# Substitutions in a nanobody directed at 7,8-dihydroneopterin aldolase

The target was 7,8-dihydroneopterin aldolase from a Saprospiraceae bacterium.

Target sequence: MVTIALKGMRFHSFHGYYAEEQSVGNNYEVDVIIQTELDLHTLSDDLTNTINYETIYGICKDRMIKPVRLIETVAKSILDDLCGLPEVAHCKISIRKMNPLLGGLVDYALVEMQS

Starting nanobody, numbered sequentially along the chain: QVQLQESGGGLVQAGGSLRLSCAASGSISNIYLMGWYRQAPGKLRELVAAITDSGSTYYADSVKGRFTISRDNAKNTVYLQMNSLKAEDTAVYYCNAVLYRRREFVHYWGQGTQVTVSS

The predicted pose of the binder on its target:
Amino acid sequence: MVTIALKGMRFHSFHGYYAEEQSVGNNYEVDVIIQTELDLHTLSDDLTNTINYETIYGICKDRMIKPVRLIETVAKSILDDLCGLPEVAHCKISIRKMNPLLGGLVDYALVEMQS
Amino acid sequence: QVQLQESGGGLVQAGGSLRLSCAASGSISNIYLMGWYRQAPGKLRELVAAITDSGSTYYADSVKGRFTISRDNAKNTVYLQMNSLKAEDTAVYYCNAVLYRRREFVHYWGQGTQVTVSS
């Protein structure tokens, strides 16, 4: 079992239900954790049999730049794309909406999903 | 730093068209997106359209189907084609660039160009 993770991906995106969120945008941080069943005895210094983290980043970027109303929607879309990759046993995604407007000081609001 | 120069504003009759241009210069590496905002007197500045470095676009509902944003990466210039203009489109239009630098998103603004739609 090999874990491949890409943590701290940063985006400025226009997700949100309210017009102000959709017009001003918010900063987001995204973590992805993938568990694979790669055979450790056959591992080589070769990319042909591993999940490329450029692929993970591309999936996240493509989904995060298209506005949705609910963050759960984009999280589910990313999760589905990741789970469709070959050799994936388990996927987890975390999306943090930084500095949310809640009437008080909060570092982030989190949506987290896993397969 | 980054300088943004808007052009193409002016007076136009309702139903008419204008094309706004915004050229970016200076330290312009790593532009994450460019866009257009507008502000009418007594109103808050609002996002009209945005385009990312990969060409994905966003439009406010009030302009969908009438406005088209485009980008010339070689010239670091963004355009806003505004068709079927209405009196409610009257505003100062501001160019915006968002850059990713030193682990932060930083916004730069142009001086604005007036668009006036007469009926």

All structures and outcomes here were computed rather than measured, so every statement about binding is a prediction.

## Y58V

Y58V, in CDR2, scored about level with the baseline, the best design so far, which was still the starting nanobody. Tyrosine and valine both rested against target P67, suggesting that this contact did not need an aromatic ring. Y58 was retained.

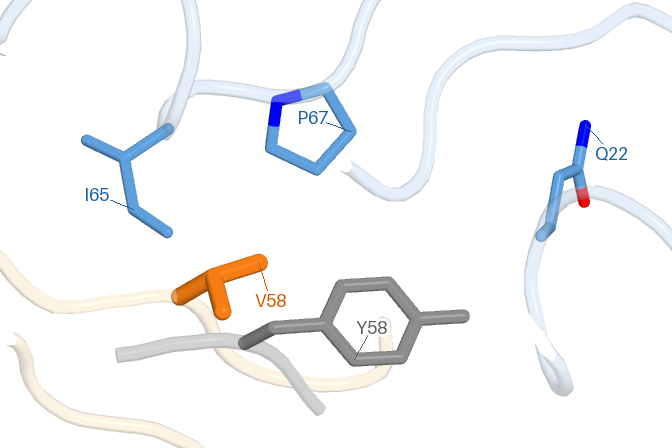
Y58V near target Q22, I65 and P67, with the old side chain in gray, the new one in orange and target residues in blue. Each close-up shows one of several predicted models, with close polar atoms joined by dashes; the text counts only contacts that most of the models share.

## T52Y

The CDR2 substitution T52Y was expected to help binding and became the baseline. Threonine had packed against target I65. Tyrosine kept that contact and added a hydrogen bond to the backbone of target H12, probably because its long ring could lie against the helix while carrying a hydroxyl to the neighboring strand.

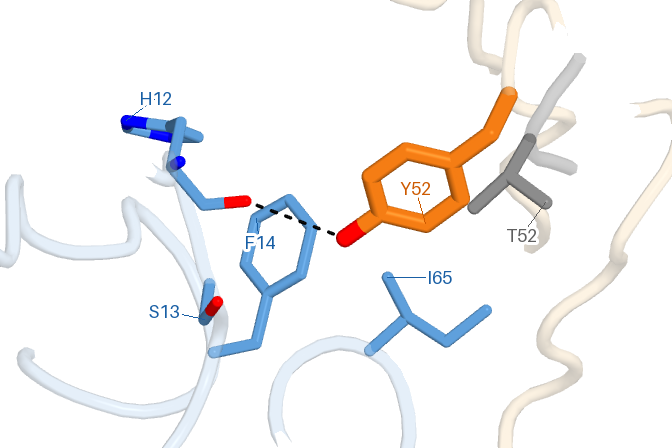
T52Y with target H12, S13, F14 and I65.

## F105E

F105E, in CDR3, scored far below the baseline and was discarded. Phenylalanine had nestled against target R10, F11, H12 and N27, whereas the glutamate variant could not be docked reliably. Although a carboxylate can pair with arginine, it was apparently a poor exchange for a broad nonpolar ring.

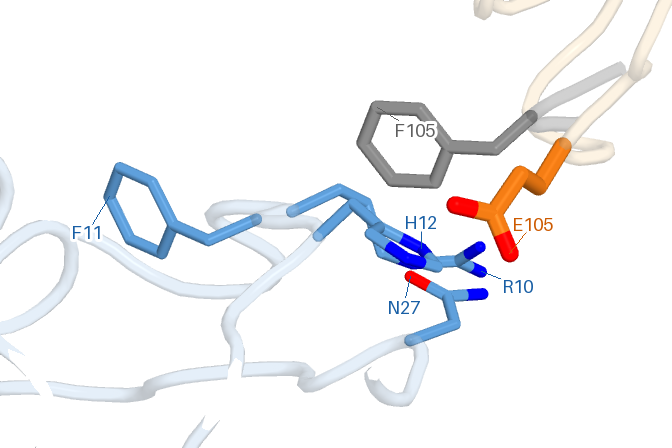
F105E with target R10, F11, H12 and N27.

## Y52L + Y100F

Together, Y52L in CDR2 and Y100F in CDR3 were expected to hurt, and neither was kept. Binder Y52 had engaged target H12 and I65, and binder Y100 had lain against target R10. Both replacements lacked a hydroxyl, but with no dependable model of the complex, the loss could not be assigned to either.

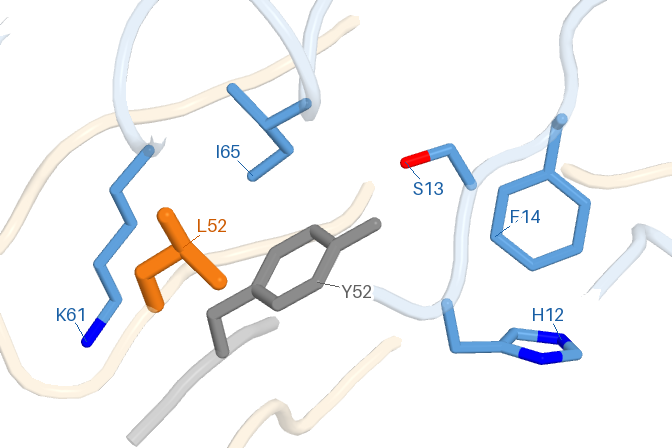
Y52L with target H12, S13, F14, K61 and I65.

## Y52M

Y52M scored below the baseline, so tyrosine stayed. The binding geometry was again uncertain. Methionine could in principle cover target I65, but it has neither a rigid ring nor a hydroxyl to offer the backbone of target H12, which may explain the decline.

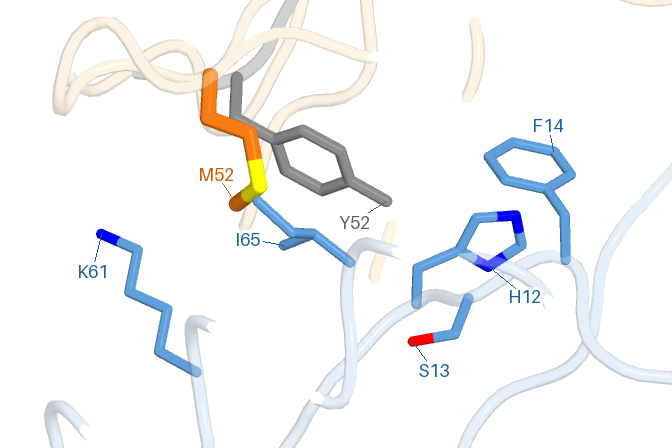
Y52M with target H12, S13, F14, K61 and I65.

## Y52T + V106T

Combining the reversion Y52T with V106T in CDR3 was expected to hurt, and the pair was dropped. Binder T52 touched target K61 and I65 but lacked the hydrogen bond to target H12. Binder position 106 made no lasting contact as either residue.

The nanobody also shifted. Its L33 met target I65, its Y37 met target F14, and its S56 hydrogen-bonded to target D62, while binder Y32 and Y37 lost their bonds to the backbones of target H12 and S23, respectively. The earlier gain from T52Y pointed to the reversion as a likely cause, though V106T was not tested alone.

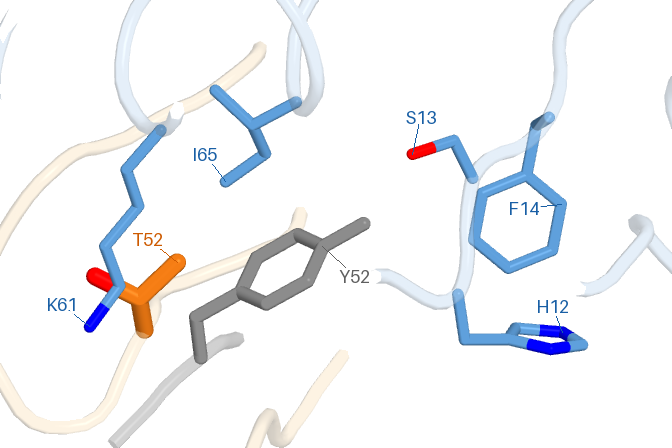
Y52T with target H12, S13, F14, K61 and I65.

## Y58K

Y58K made little difference to the prediction and was not adopted. Lysine kept the contact with target P67 and also reached target F14, presumably through its hydrocarbon stem. The backbone of binder L47 gained a hydrogen bond to target S23, but binder D53 lost its salt bridge to target K61, and these changes may have offset each other.

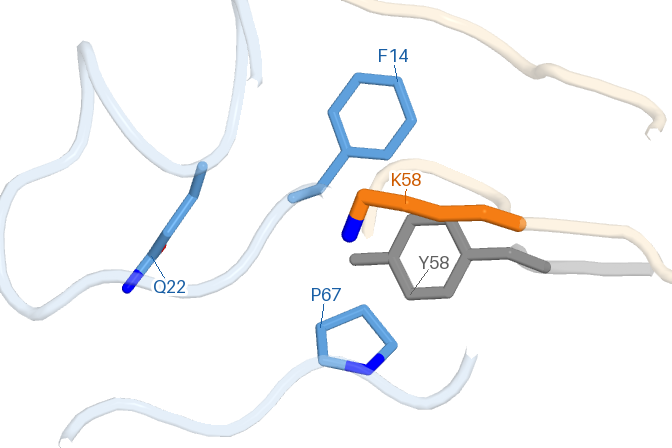
Y58K with target F14, Q22 and P67.

## L33Q

The CDR1 variant L33Q scored below the baseline and was set aside. Leucine had only grazed target H12. Glutamine lay against target F14, while binder Y37 lost its hydrogen bond to the backbone of target S23. That loss, or the cost of placing a polar amide beside a nonpolar ring, may have outweighed the new contact.

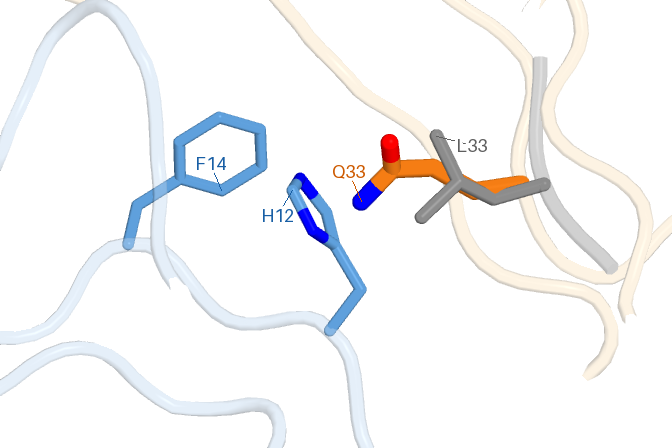
L33Q with target H12 and F14.

## Y32F

Removing a CDR1 hydroxyl with Y32F was expected to hurt, and Y32 was retained. Tyrosine had packed against target H12 and hydrogen-bonded to its backbone, whereas phenylalanine leaned on target F11. Binder Y52 also lost its bond to that backbone, and a new bond from binder H107 to target H12 evidently did not compensate. The two tyrosines thus appeared to support one another.

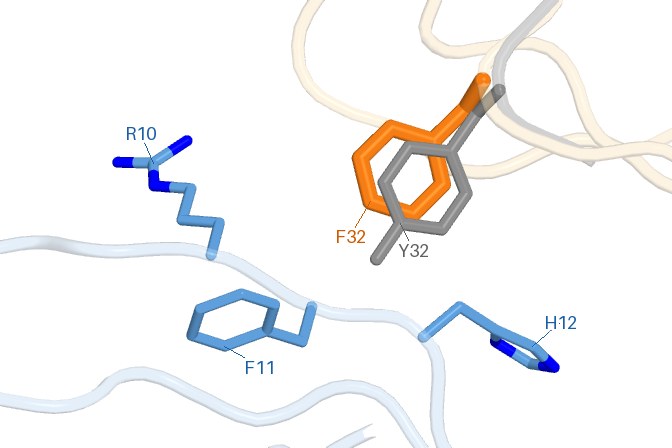
Y32F with target R10, F11 and H12.

## Y32V + Y52S

The double variant Y32V + Y52S scored far below the baseline and was abandoned. No reliable bound arrangement emerged. Both tyrosines that had held the backbone of target H12 were now short residues, probably unable to span the gap, although their separate effects were unresolved.

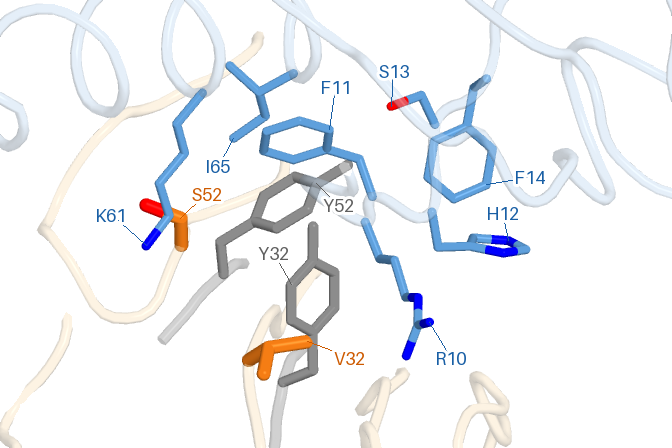
Y32V and Y52S with target R10, F11, H12, S13, F14, K61 and I65.

## S54Q + Y100F

S54Q in CDR2, paired with Y100F, scored above the baseline, and both were carried forward alongside T52Y. Serine had scarcely reached target K61, but the longer glutamine packed against it. Binder F100 kept tyrosine's contact with target R10, so that contact did not require the hydroxyl.

Elsewhere, binder A50 met target F14, and the framework residues Y37 and W109 met target V24. This broader nonpolar coverage may have supplied the gain, but neither substitution could be credited alone.

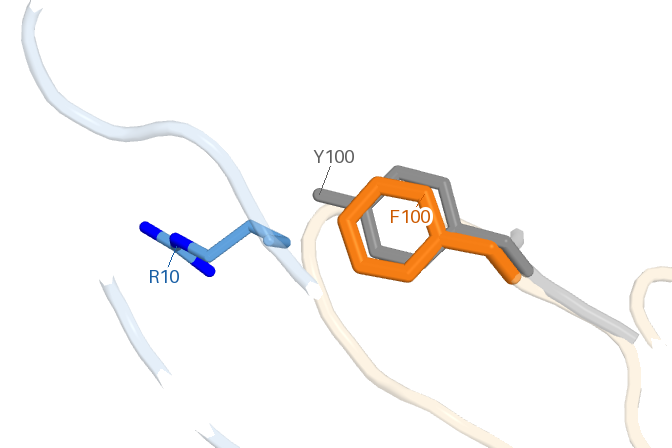
Y100F with target R10.

## F100L

Against the new baseline, F100L was expected to hurt, so F100 stayed. Leucine failed to maintain contact with target R10, although binder R103 now packed there. A flat aromatic ring can lie along an arginine side chain, and the shorter, branched leucine probably lacked the shape and reach to do so.

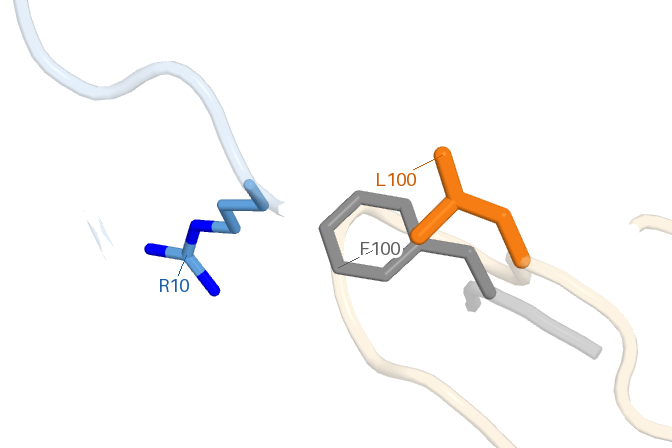
F100L with target R10.

## F105M

F105M scored far below the baseline and was not retained. Where phenylalanine had contacted target R10, F11, H12 and N27, methionine gave no trustworthy placement of the nanobody. Nonpolar character alone therefore seemed insufficient at this position, with the ring's size and rigidity likely to matter too.

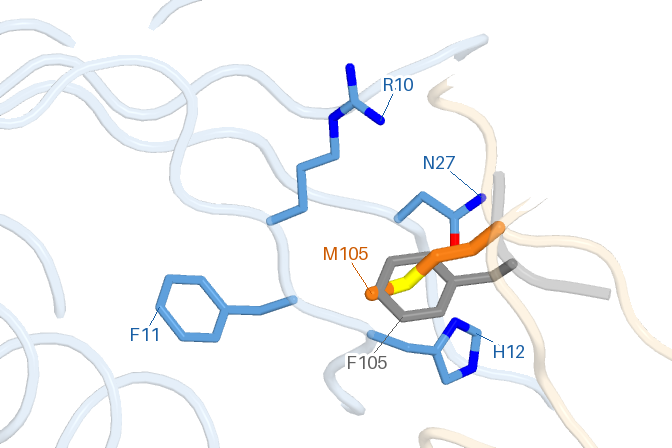
F105M with target R10, F11, H12 and N27.

## Q54D

Q54D was expected to hurt, leaving glutamine in place. Aspartate still packed against target K61 and even formed a salt bridge with it, while binder H107 gained contact with target H12. However, binder A50 lost target F14, and binder Y37 and W109 lost target V24. Exposed salt bridges are often worth little in water, and this one apparently could not repay the lost packing.

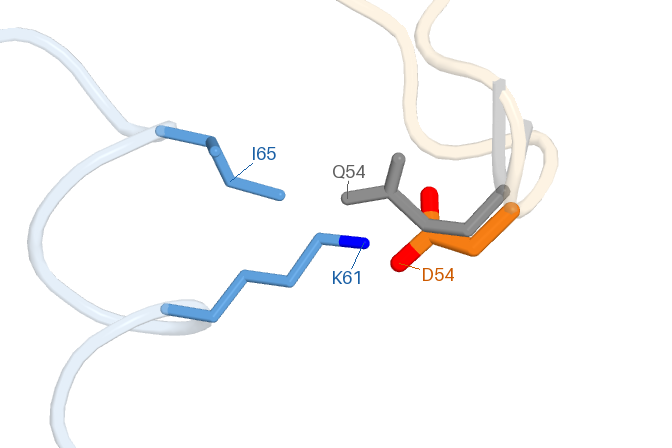
Q54D with target K61 and I65.

## Y58V with T52Y + S54Q + Y100F

On this background, Y58V scored above the baseline and was incorporated. Tyrosine had contacted target P67, whereas valine touched both P67 and target F14. The same substitution had been neutral in the starting nanobody, where it did not reach target F14. The intervening changes may have positioned the compact side chain to fit against both rings.

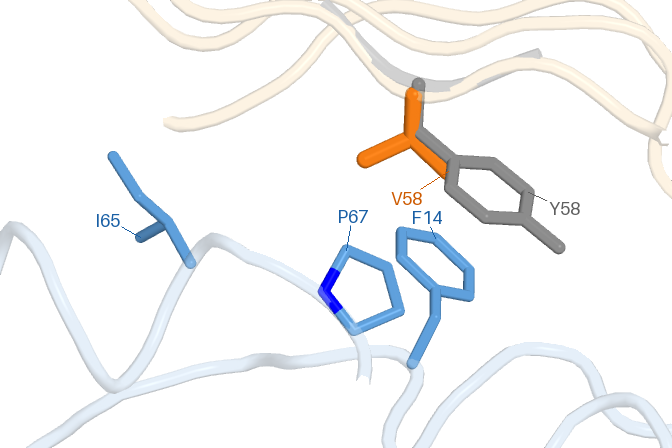
Y58V with target F14, I65 and P67.

## F100L + F105L

Predicted binding for F100L + F105L fell far below the baseline, and both phenylalanines were kept. Binder L100 again had no persistent contact. Binder L105 still touched target F11 and H12 but no longer reached target R10 or N27. Binder W109 lost target V24, while a backbone hydrogen bond formed between binder L47 and target S23, and binder H107 met target H12.

F100L alone had caused a smaller decline on the previous baseline, suggesting that losing the ring at binder position 105 added to the damage.

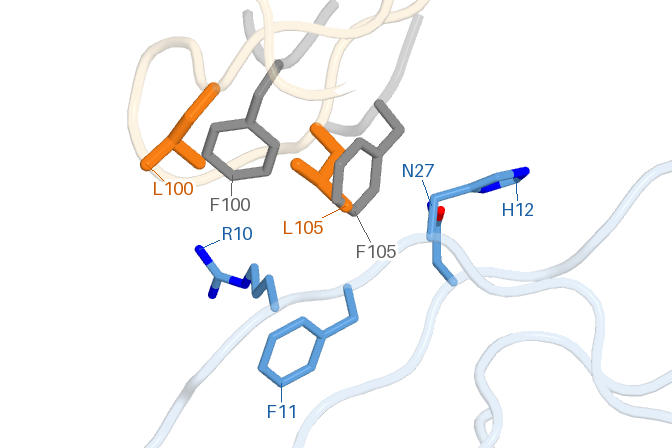
F100L and F105L with target R10, F11, H12 and N27.

## Y32W + F105Y

Y32W + F105Y scored far below the baseline and was discarded. Binder W32 kept a hydrogen bond to the backbone of target H12 but packed against target F11 and K61 instead of H12. Binder Y105 preserved phenylalanine's contacts and added a bond to the backbone of target R10. Binder H107 also packed against and hydrogen-bonded to target H12.

These contacts did not explain the large decline. Crowding by the bigger side chains was possible, but neither substitution was tested separately.

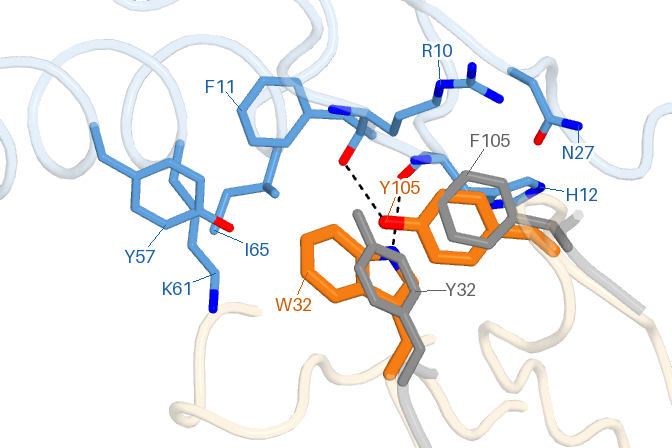
Y32W and F105Y with target R10, F11, H12, N27, Y57, K61 and I65.

## The resulting nanobody

The best design carried T52Y + S54Q + Y58V + Y100F and scored far above the starting nanobody. Its interface was predicted with moderate confidence.

Final sequence: QVQLQESGGGLVQAGGSLRLSCAASGSISNIYLMGWYRQAPGKLRELVAAIYDQGSTVYADSVKGRFTISRDNAKNTVYLQMNSLKAEDTAVYYCNAVLFRRREFVHYWGQGTQVTVSS

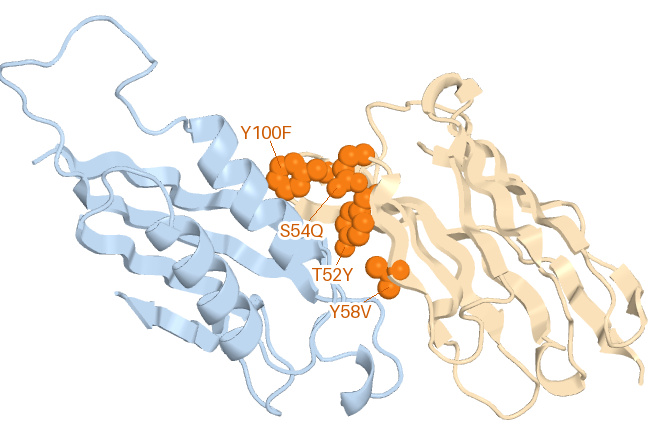
The whole final complex, with the target in pale blue, the binder in pale orange and side chains differing from the start as orange spheres.

## What the predictions favored for this target

The predictions favored aromatic side chains along the target strand from R10 to H12. Binder F105 covered target R10, F11, H12 and N27, and every variant replacing it scored far lower. Binder F100 lay against target R10, a contact that tyrosine also made but leucine did not. Tyrosine was preferred at binder positions 32 and 52, where both hydrogen-bonded to the backbone of target H12, with Y52 also packing against target I65.

Around the target loops, the models favored nonpolar packing. Binder L33, L47, A50 and V58 gathered at target F14, with V58 also touching target P67, while binder Y37 and W109 covered target V24. Neutral glutamine was preferred over aspartate at binder position 54, although its contact with target K61 was not evident in the final model.

The predictions argued against removing the rings at binder positions 100 and 105, losing either tyrosine's bond to target H12, placing glutamine at binder position 33, or enlarging binder residues 32 and 105 together. Extra hydrogen bonds and salt bridges did not reliably help, particularly when existing packing was lost.